The starting design is an 89-residue minibinder that lies against a mostly helical surface of its target, an AcrR-family DNA-binding transcriptional regulator from Actinomycetes.

Target sequence: MIDGTPVPLAGPETNLRADAVRNRALLLEAATRIASERGAAAITMETVATAAGVGKGTVSRRFGDRNGLLRALLDHSESRFQEAFLSGPPPLGPGADAATRLRAFGPALLRHEHEHRDLYLAAEPPPDRRFAVPADQLRHRHVVVLLREVLPGADSDLLAHTLLASVDVVLADHLLREGGMSLERLEAGWHDLVDRLLG

Starting binder: MKLEDLSEKEIKELYKKVKKMHDEGESSDSIRSFLIAFARSLEDFLSDDVEAIKMLMELGGLYEDIDVSEEDFVRFMEEVKKEVKKNKK

Modelled complex:
Amino acid sequence: MIDGTPVPLAGPETNLRADAVRNRALLLEAATRIASERGAAAITMETVATAAGVGKGTVSRRFGDRNGLLRALLDHSESRFQEAFLSGPPPLGPGADAATRLRAFGPALLRHEHEHRDLYLAAEPPPDRRFAVPADQLRHRHVVVLLREVLPGADSDLLAHTLLASVDVVLADHLLREGGMSLERLEAGWHDLVDRLLG
Amino acid sequence: MKLEDLSEKEIKELYKKVKKMHDEGESSDSIRSFLIAFARSLEDFLSDDVEAIKMLMELGGLYEDIDVSEEDFVRFMEEVKKEVKKNKK
Repeated sequence: MIDGTPVPLAGPETNLRADAVRNRALLLEAATRIASERGAAAITMETVATAAGVGKGTVSRRFGDRNGLLRALLDHSESRFQEAFLSGPPPLGPGADAATRLRAFGPALLRHEHEHRDLYLAAEPPPDRRFAVPADQLRHRHVVVLLREVLPGADSDLLAHTLLASVDVVLADHLLREGGMSLERLEAGWHDLVDRLLG
Repeated sequence: MKLEDLSEKEIKELYKKVKKMHDEGESSDSIRSFLIAFARSLEDFLSDDVEAIKMLMELGGLYEDIDVSEEDFVRFMEEVKKEVKKNKK
């Protein structure tokens, strides 16, 4: 055991698995770029294959059909966002103080969900399952941990729910489309709310 | 409860929850989210325990291709506990 890292699975199976994971990630990154530039409707097996420089059969073998590709894309997008706030560079990730990370979290979440809006709105769980989604639980726990560091003694569990509700994807979509608000205004609102909370 | 104080029995209970998620078709990404959310609910898991978080990401990621055995899960979680303890200065 070197540096506390667990011993990885070794041998030919490990090398093949690493190649498969890398290829899947490359395809999903291409799909992400297509979605951000041209919208989710532009994502097809063909456009992803072309953007990634692979054959169409490769994409079909990985994802089955377009619906499978879109589901994998949502899971990939959420994982990338998680990596950014858990282990990525400051100010969103480690290396900045908790108040700075908390201020950065709202804008990052708003922009992330705006970029993937079609997918996140389509994946909105019914009300009775909304709070059981592991990804949503992780966002909540992350904000709780940051709040405990900056407001010791506060009801950080409840405050985290309150802060996250203010930037809920359904609410944000409504404000942008029908409320005529800019994304920048929503981001500034998070900063103002956090600053008033921290005093 | 503290992560460093998790008994092998408690780690096996966590394994059962993850196994249920996996058997019911939850994605490796969802299992990863669950593991990290669980760890962050514990008193001694700091916001900047980056290496421990990366270890939990790795464990969750294994479910993309394999059904992690109970023995391997316990071994992996014991290493996470060591990492968290090492960072407590």

All structures and binding outcomes here are computed, not measured.

Binder helix 2 runs through the middle of the interface. Its D29 and S33 hydrogen-bond to target S79 and Q82, while I36 and A37 cover a patch around target L86 and L138. The binder's R40 bonds to target H142 but lies near a like charge, target R101. Further along, loop residue S47 bonds to target E149, and E64 in helix 3 pairs with target R24. Below, residues belong to the binder unless marked as the target's.

## Mutant 1

Q: Does R40M+E43P+L46Q+M57R help or hurt?

A: It helps, by prediction. M40 trades the bond to target H142 for packing against target L86, R141 and H142, and may relieve repulsion from target R101. In helix 3, R57 gives up methionine's contact with target L86 but hydrogen-bonds to target S79, while R32 loses its salt bridge to target E83. Loop positions 43 and 46 make no lasting contact before or after. No single substitution can claim the gain, and all four carry forward as the running best.

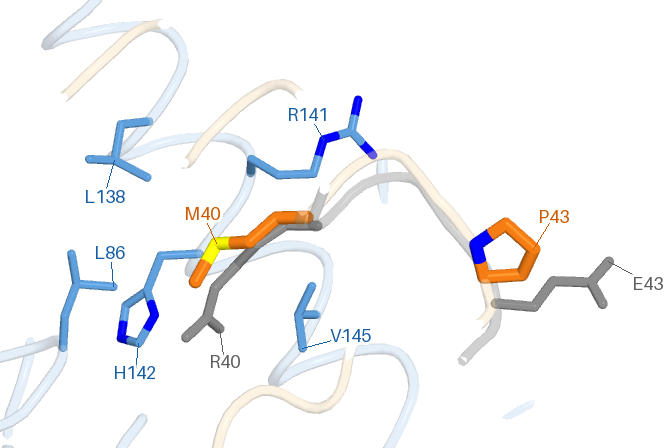
R40M and E43P near target L86, R141 and H142, with old side chains gray, new ones orange and target residues blue. Only one of the repeated predictions is pictured each time, with dashes for its possible hydrogen bonds; the text counts only contacts that most of the models share.

## Mutant 2

Q: Would the A37V+M40W+S47E+V50N mutant bind the target less well than the running best?

A: Yes, far less well in the model. V37 and W40 touch more of the target, and E47 swaps the bond to target E149 for a salt bridge with target R101. However, N50 loosens from target S87 and P94, and the binder shifts, leaving D29 near the like charge of target D75. The added bulk may unseat helix 2.

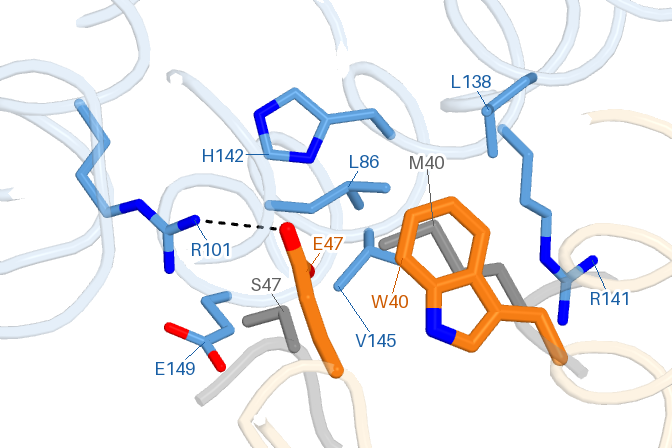
M40W and S47E among target L86, R101, H142 and E149.

## Mutant 3

Q: Would D29E+S30T+I53M+D65T likely compromise the binder's hold on the target?

A: Unlikely; the predicted hold stays about the same. The longer E29 loses the hydrogen bond to target S79, while T30 settles against target P134. M53 covers target L86 as isoleucine does, and position 65 remains peripheral. Small gains and losses may cancel, and the running best stands.

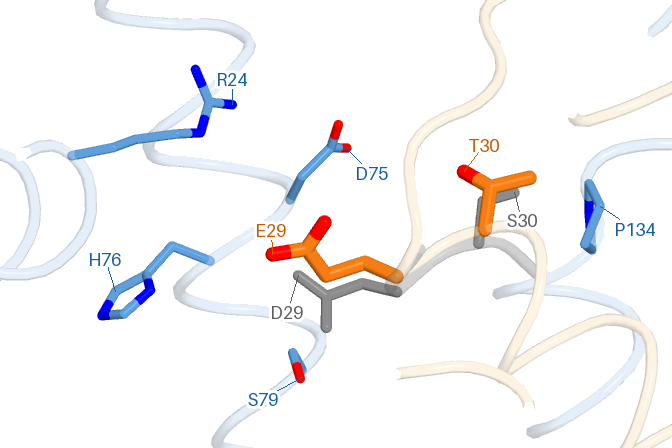
D29E and S30T beside target D75, S79 and P134.

## Mutant 4

Q: Does S27A+S30M+S47A+D48I leave binding intact?

A: No, it severely impairs predicted binding. Alanine has no hydroxyl, so loop positions 27 and 47 lose their hydrogen bonds to target D75 and E149. I48 drops aspartate's faint contacts. M30 gains packing around target P134, which apparently cannot make up for the polar losses.

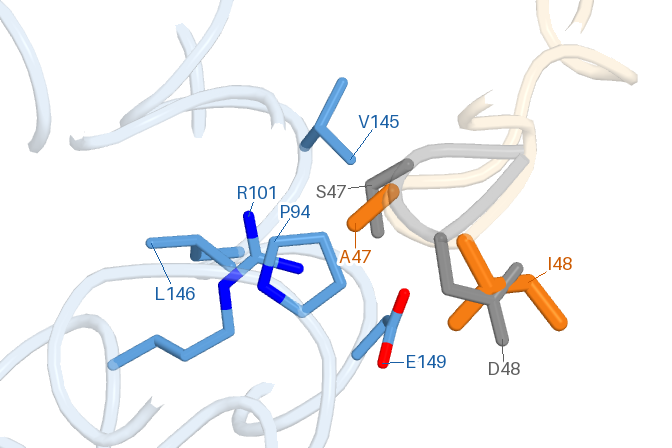
S47A and D48I near target P94, R101 and E149.

## Mutant 5

Q: I'm curious: does S27W+M40D+R57T+E64L leave the target bound more firmly than the running best does?

A: No, far less firmly by prediction. The mutant cannot be placed reliably, so its contacts are unknown. It replaces side chains that bond to target D75, S79 and R24, and puts a charge where methionine lies against target L86. Any of these could contribute.

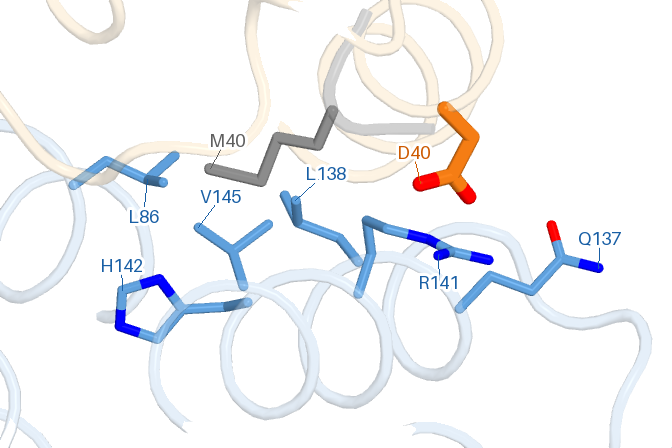
M40D, laid onto the earlier design's pose, with target L86, L138 and R141.

## Mutant 6

Q: Does M40W+D48A+V50I+E64Q help or hurt?

A: It hurts predicted binding badly. W40 extends methionine's contacts to target L138 and V145, A48 makes no stable contact, and I50 keeps target P94 but not S87. The neutral Q64 forfeits salt bridges to target R24 and R62. Tryptophan, shared with mutant 2, may be too bulky here despite touching more residues.

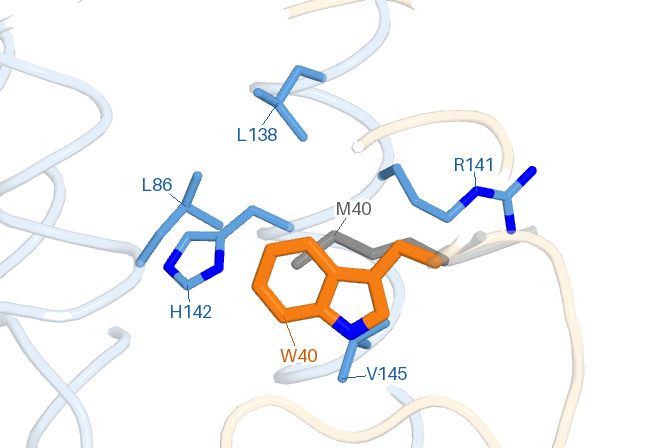
M40W against target L86, L138, R141, H142 and V145.

## Mutant 7

Q: Would the S27A+M40R+S47Y+E64L mutant bind less well than the running best?

A: Yes, it is expected to bind much less well. A27, Y47 and L64 still touch target D75, E149 and R24, respectively, but without the hydrogen bonds or salt bridges. R40 regains its bond to target H142, while D29 loses its bond to target S79. Simple contact seems a poor replacement for so much polar pairing.

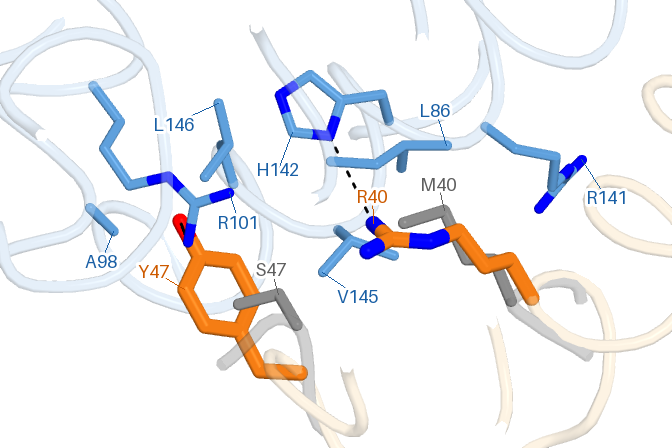
M40R and S47Y near target L86, R101 and H142.

## Mutant 8

Q: Would V50I+E64D likely compromise the hold on the target?

A: Unlikely; the modelled hold hardly changes. I50 rests on target S87 and P94 just as valine does. The shorter D64 loses target R62 but keeps the salt bridge to target R24. Both substitutions preserve side-chain character, which probably explains the tolerance. Neither is kept.

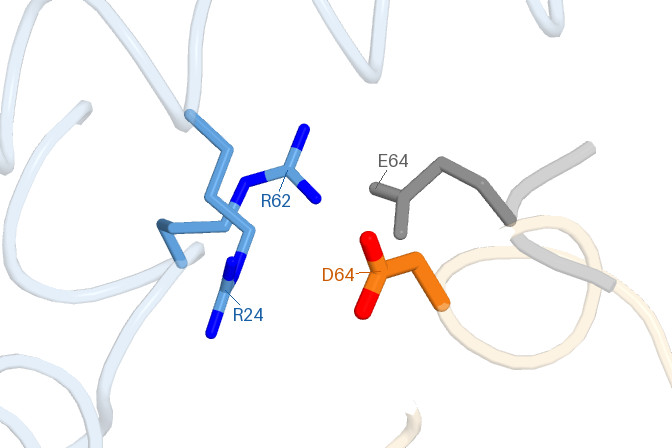
E64D with target R24 and R62.

## Mutant 9

Q: Does R32L+A37K leave binding intact?

A: No, computed binding falls sharply. Position 32 only grazes the target with either side chain. K37 reaches beyond target L138 to target Q137 and R141, and S41 gains a hydrogen bond to that arginine. A long, positive side chain may fit poorly there, though the loss of R32 could also matter.

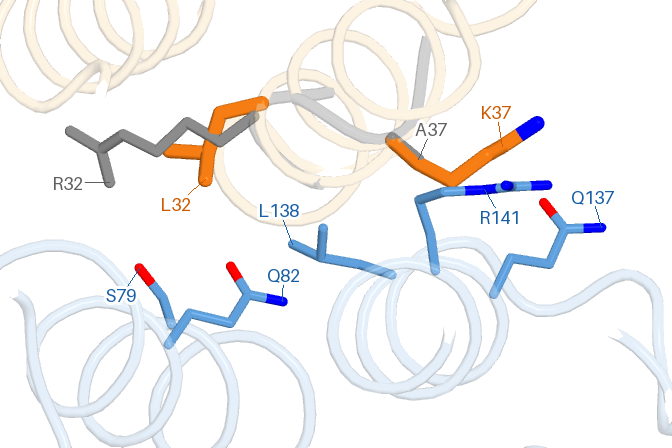
A37K and R32L with target S79, Q82, L138 and R141.

## Mutant 10

Q: I'd appreciate your insight: does I36V+E64Q leave the target more firmly bound?

A: No, about as firmly in the model, and the running best stays. V36 still covers target L86 and L138. Q64 loses its salt bridges, and R57 slips off target E83, at little apparent cost. With both E64Q and V50I now tolerated, suspicion in mutant 6 falls on M40W or D48A.

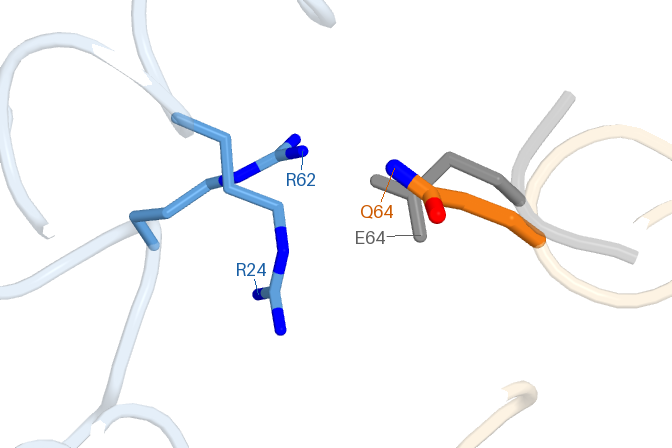
E64Q beside target R24 and R62.

## Mutant 11

Q: Does D48Q+E64D help or hurt?

A: Neither, by prediction. Where aspartate hardly meets the target, Q48 lies against target P94 and hydrogen-bonds to the backbone of target G95 and A96. D64 again pairs with target R24 alone. New bonds at the rim may simply replace bonds to water. The pair is not carried forward.

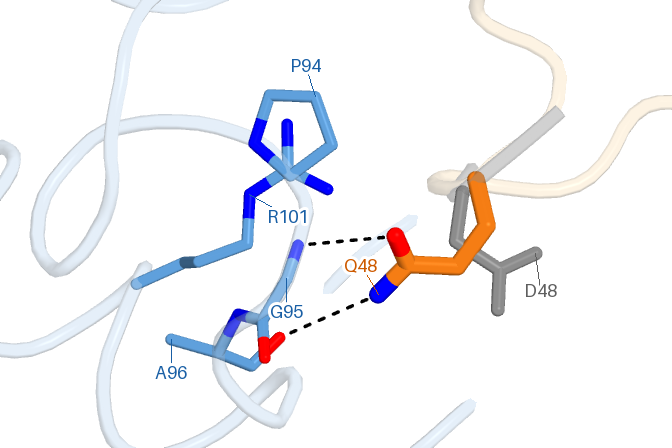
D48Q near target P94, G95 and A96.

## Mutant 12

Q: Would the D29E+M40G mutant bind less well than the running best?

A: Yes, far less well by prediction, and no trustworthy bound arrangement emerges. D29E is tolerated in mutant 3, so M40G is the likelier cause. Glycine removes the side chain that meets target L86, R141 and H142, and its flexibility may destabilize helix 2.

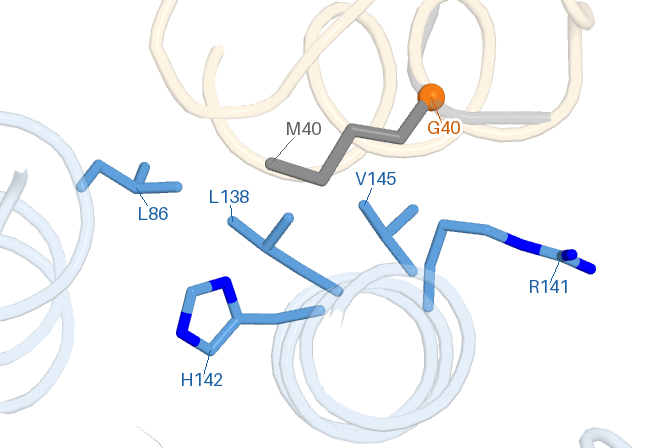
M40G, laid onto the earlier design's pose, with target L86, R141 and H142.

## Mutant 13

Q: Would S27T+D65G likely compromise the binder's hold?

A: Unlikely; the computed hold is much the same. Threonine retains a hydroxyl and the hydrogen bond to target D75, and also touches target A72. G65 gives up only glancing contacts with target R17 and V21, so there is probably little to lose. The running best is unchanged.

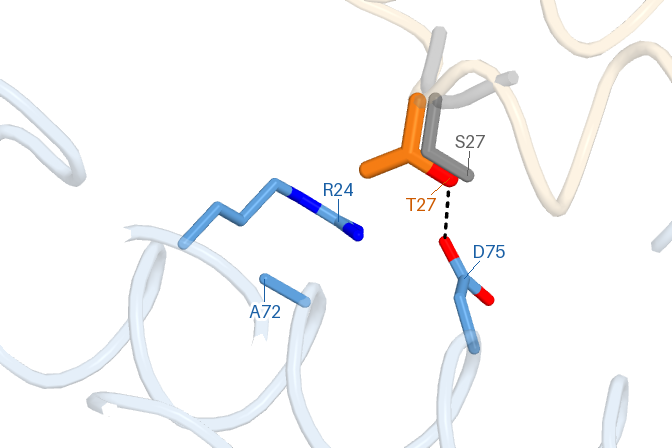
S27T next to target A72 and D75.

## Mutant 14

Q: Does L3F+V80A leave binding intact?

A: Yes, and it improves predicted binding. Neither loop position 3 nor position 80 in helix 4 has a lasting target contact, before or after. Elsewhere, S47 gains a backbone hydrogen bond to target E149, while M40, V50 and E64 lose contacts with target L86, S87 and R62, respectively. These changes do not explain the gain, which might arise within the binder's own fold. Both substitutions join the running best.

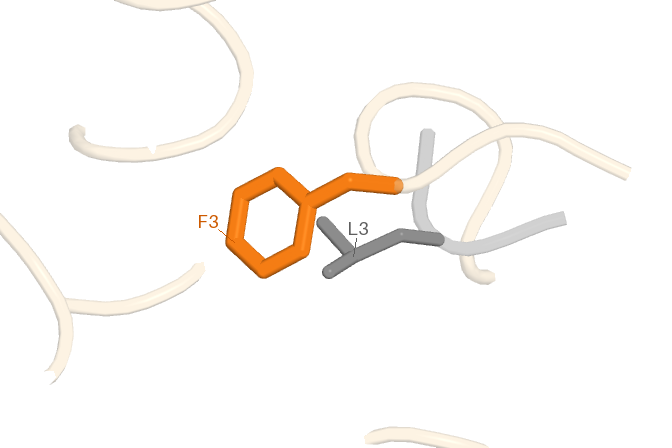
L3F, with no target residue close enough to be drawn.

## Mutant 15

Q: I wonder, does R32F+A37M+D48E+E64L leave the target bound more firmly than the running best does?

A: No, much less firmly in the model. M37 meets target Q137 and L138 as alanine does, but the binder shifts and M40 trades target L138 for L86. L64 loses the salt bridge to target R24, while F32 and E48 make little or no contact. Crowding at position 37 would fit mutants 2 and 9 too, though none isolates it.

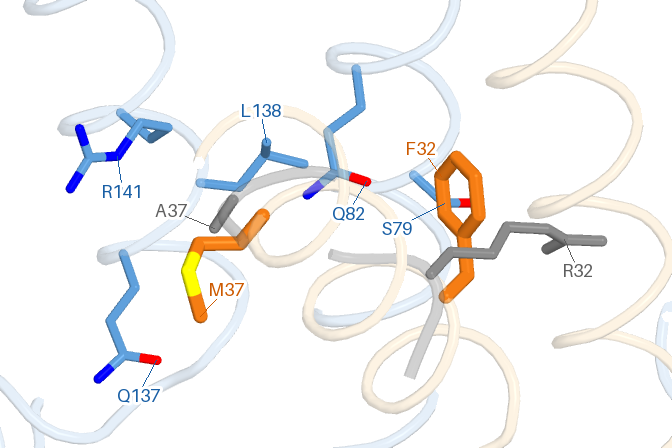
A37M and R32F with target S79, Q82, Q137 and L138.

## Mutant 16

Q: Does S33N+L42I+L62I+E64D help or hurt?

A: It hurts, with a large predicted loss. N33 keeps serine's bond to target Q82 and also touches target A135, but A37 and M40 both lose target L138. I42 remains marginal, I62 newly reaches target L9, and this time D64 loses target R24. Since E64D is tolerated twice before, disturbed packing along helix 2 is a plausible cause.

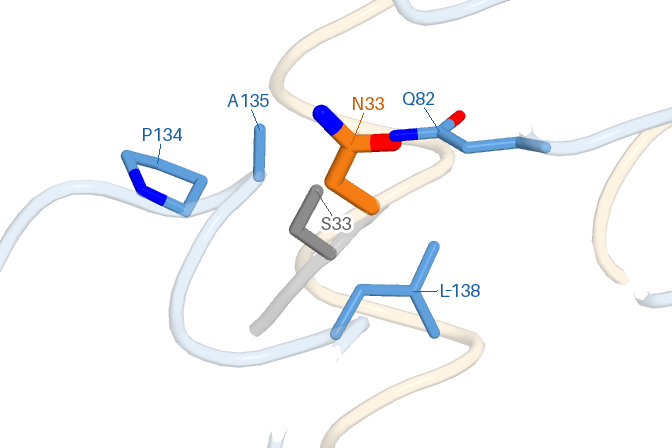
S33N among target Q82, P134, A135 and L138.

## The overall best

Mutant 14 is the overall best. It carries L3F+R40M+E43P+L46Q+M57R+V80A and is predicted to bind far better than the starting design.

Final binder: MKFEDLSEKEIKELYKKVKKMHDEGESSDSIRSFLIAFAMSLPDFQSDDVEAIKMLRELGGLYEDIDVSEEDFVRFMEEAKKEVKKNKK

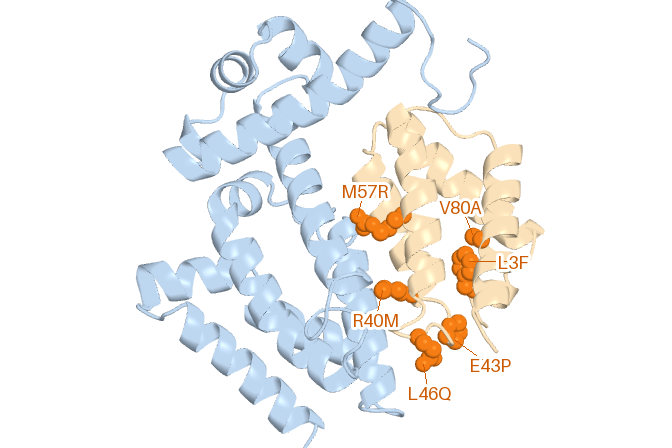
The final complex, with the target pale blue, the binder pale orange and side chains that differ from the start as orange spheres.

## What the target wants

The predictions favor moderately sized nonpolar side chains over target L86, L138 and V145: isoleucine or valine at binder position 36, methionine at 40, and isoleucine or methionine at 53. Beside them, they favor keeping S33 and A37 small.

Around this core, they favor polar partners: a hydroxyl at 27 for target D75, S47 for target E149, and R57 for target S79. An acid at 64 pairs with target R24, although glutamine can be tolerated. Positions 48 and 65 allow some variation.

Because substitutions come in groups, the warnings are inferences. Every mutant that enlarges A37, replaces M40 or S47, or makes position 32 or 64 hydrophobic is predicted to fare far worse. The predictions therefore favor a closely seated helix 2 with its flanking hydrogen bonds intact, and disfavor extra bulk at 37 or 40, even when it touches more of the target.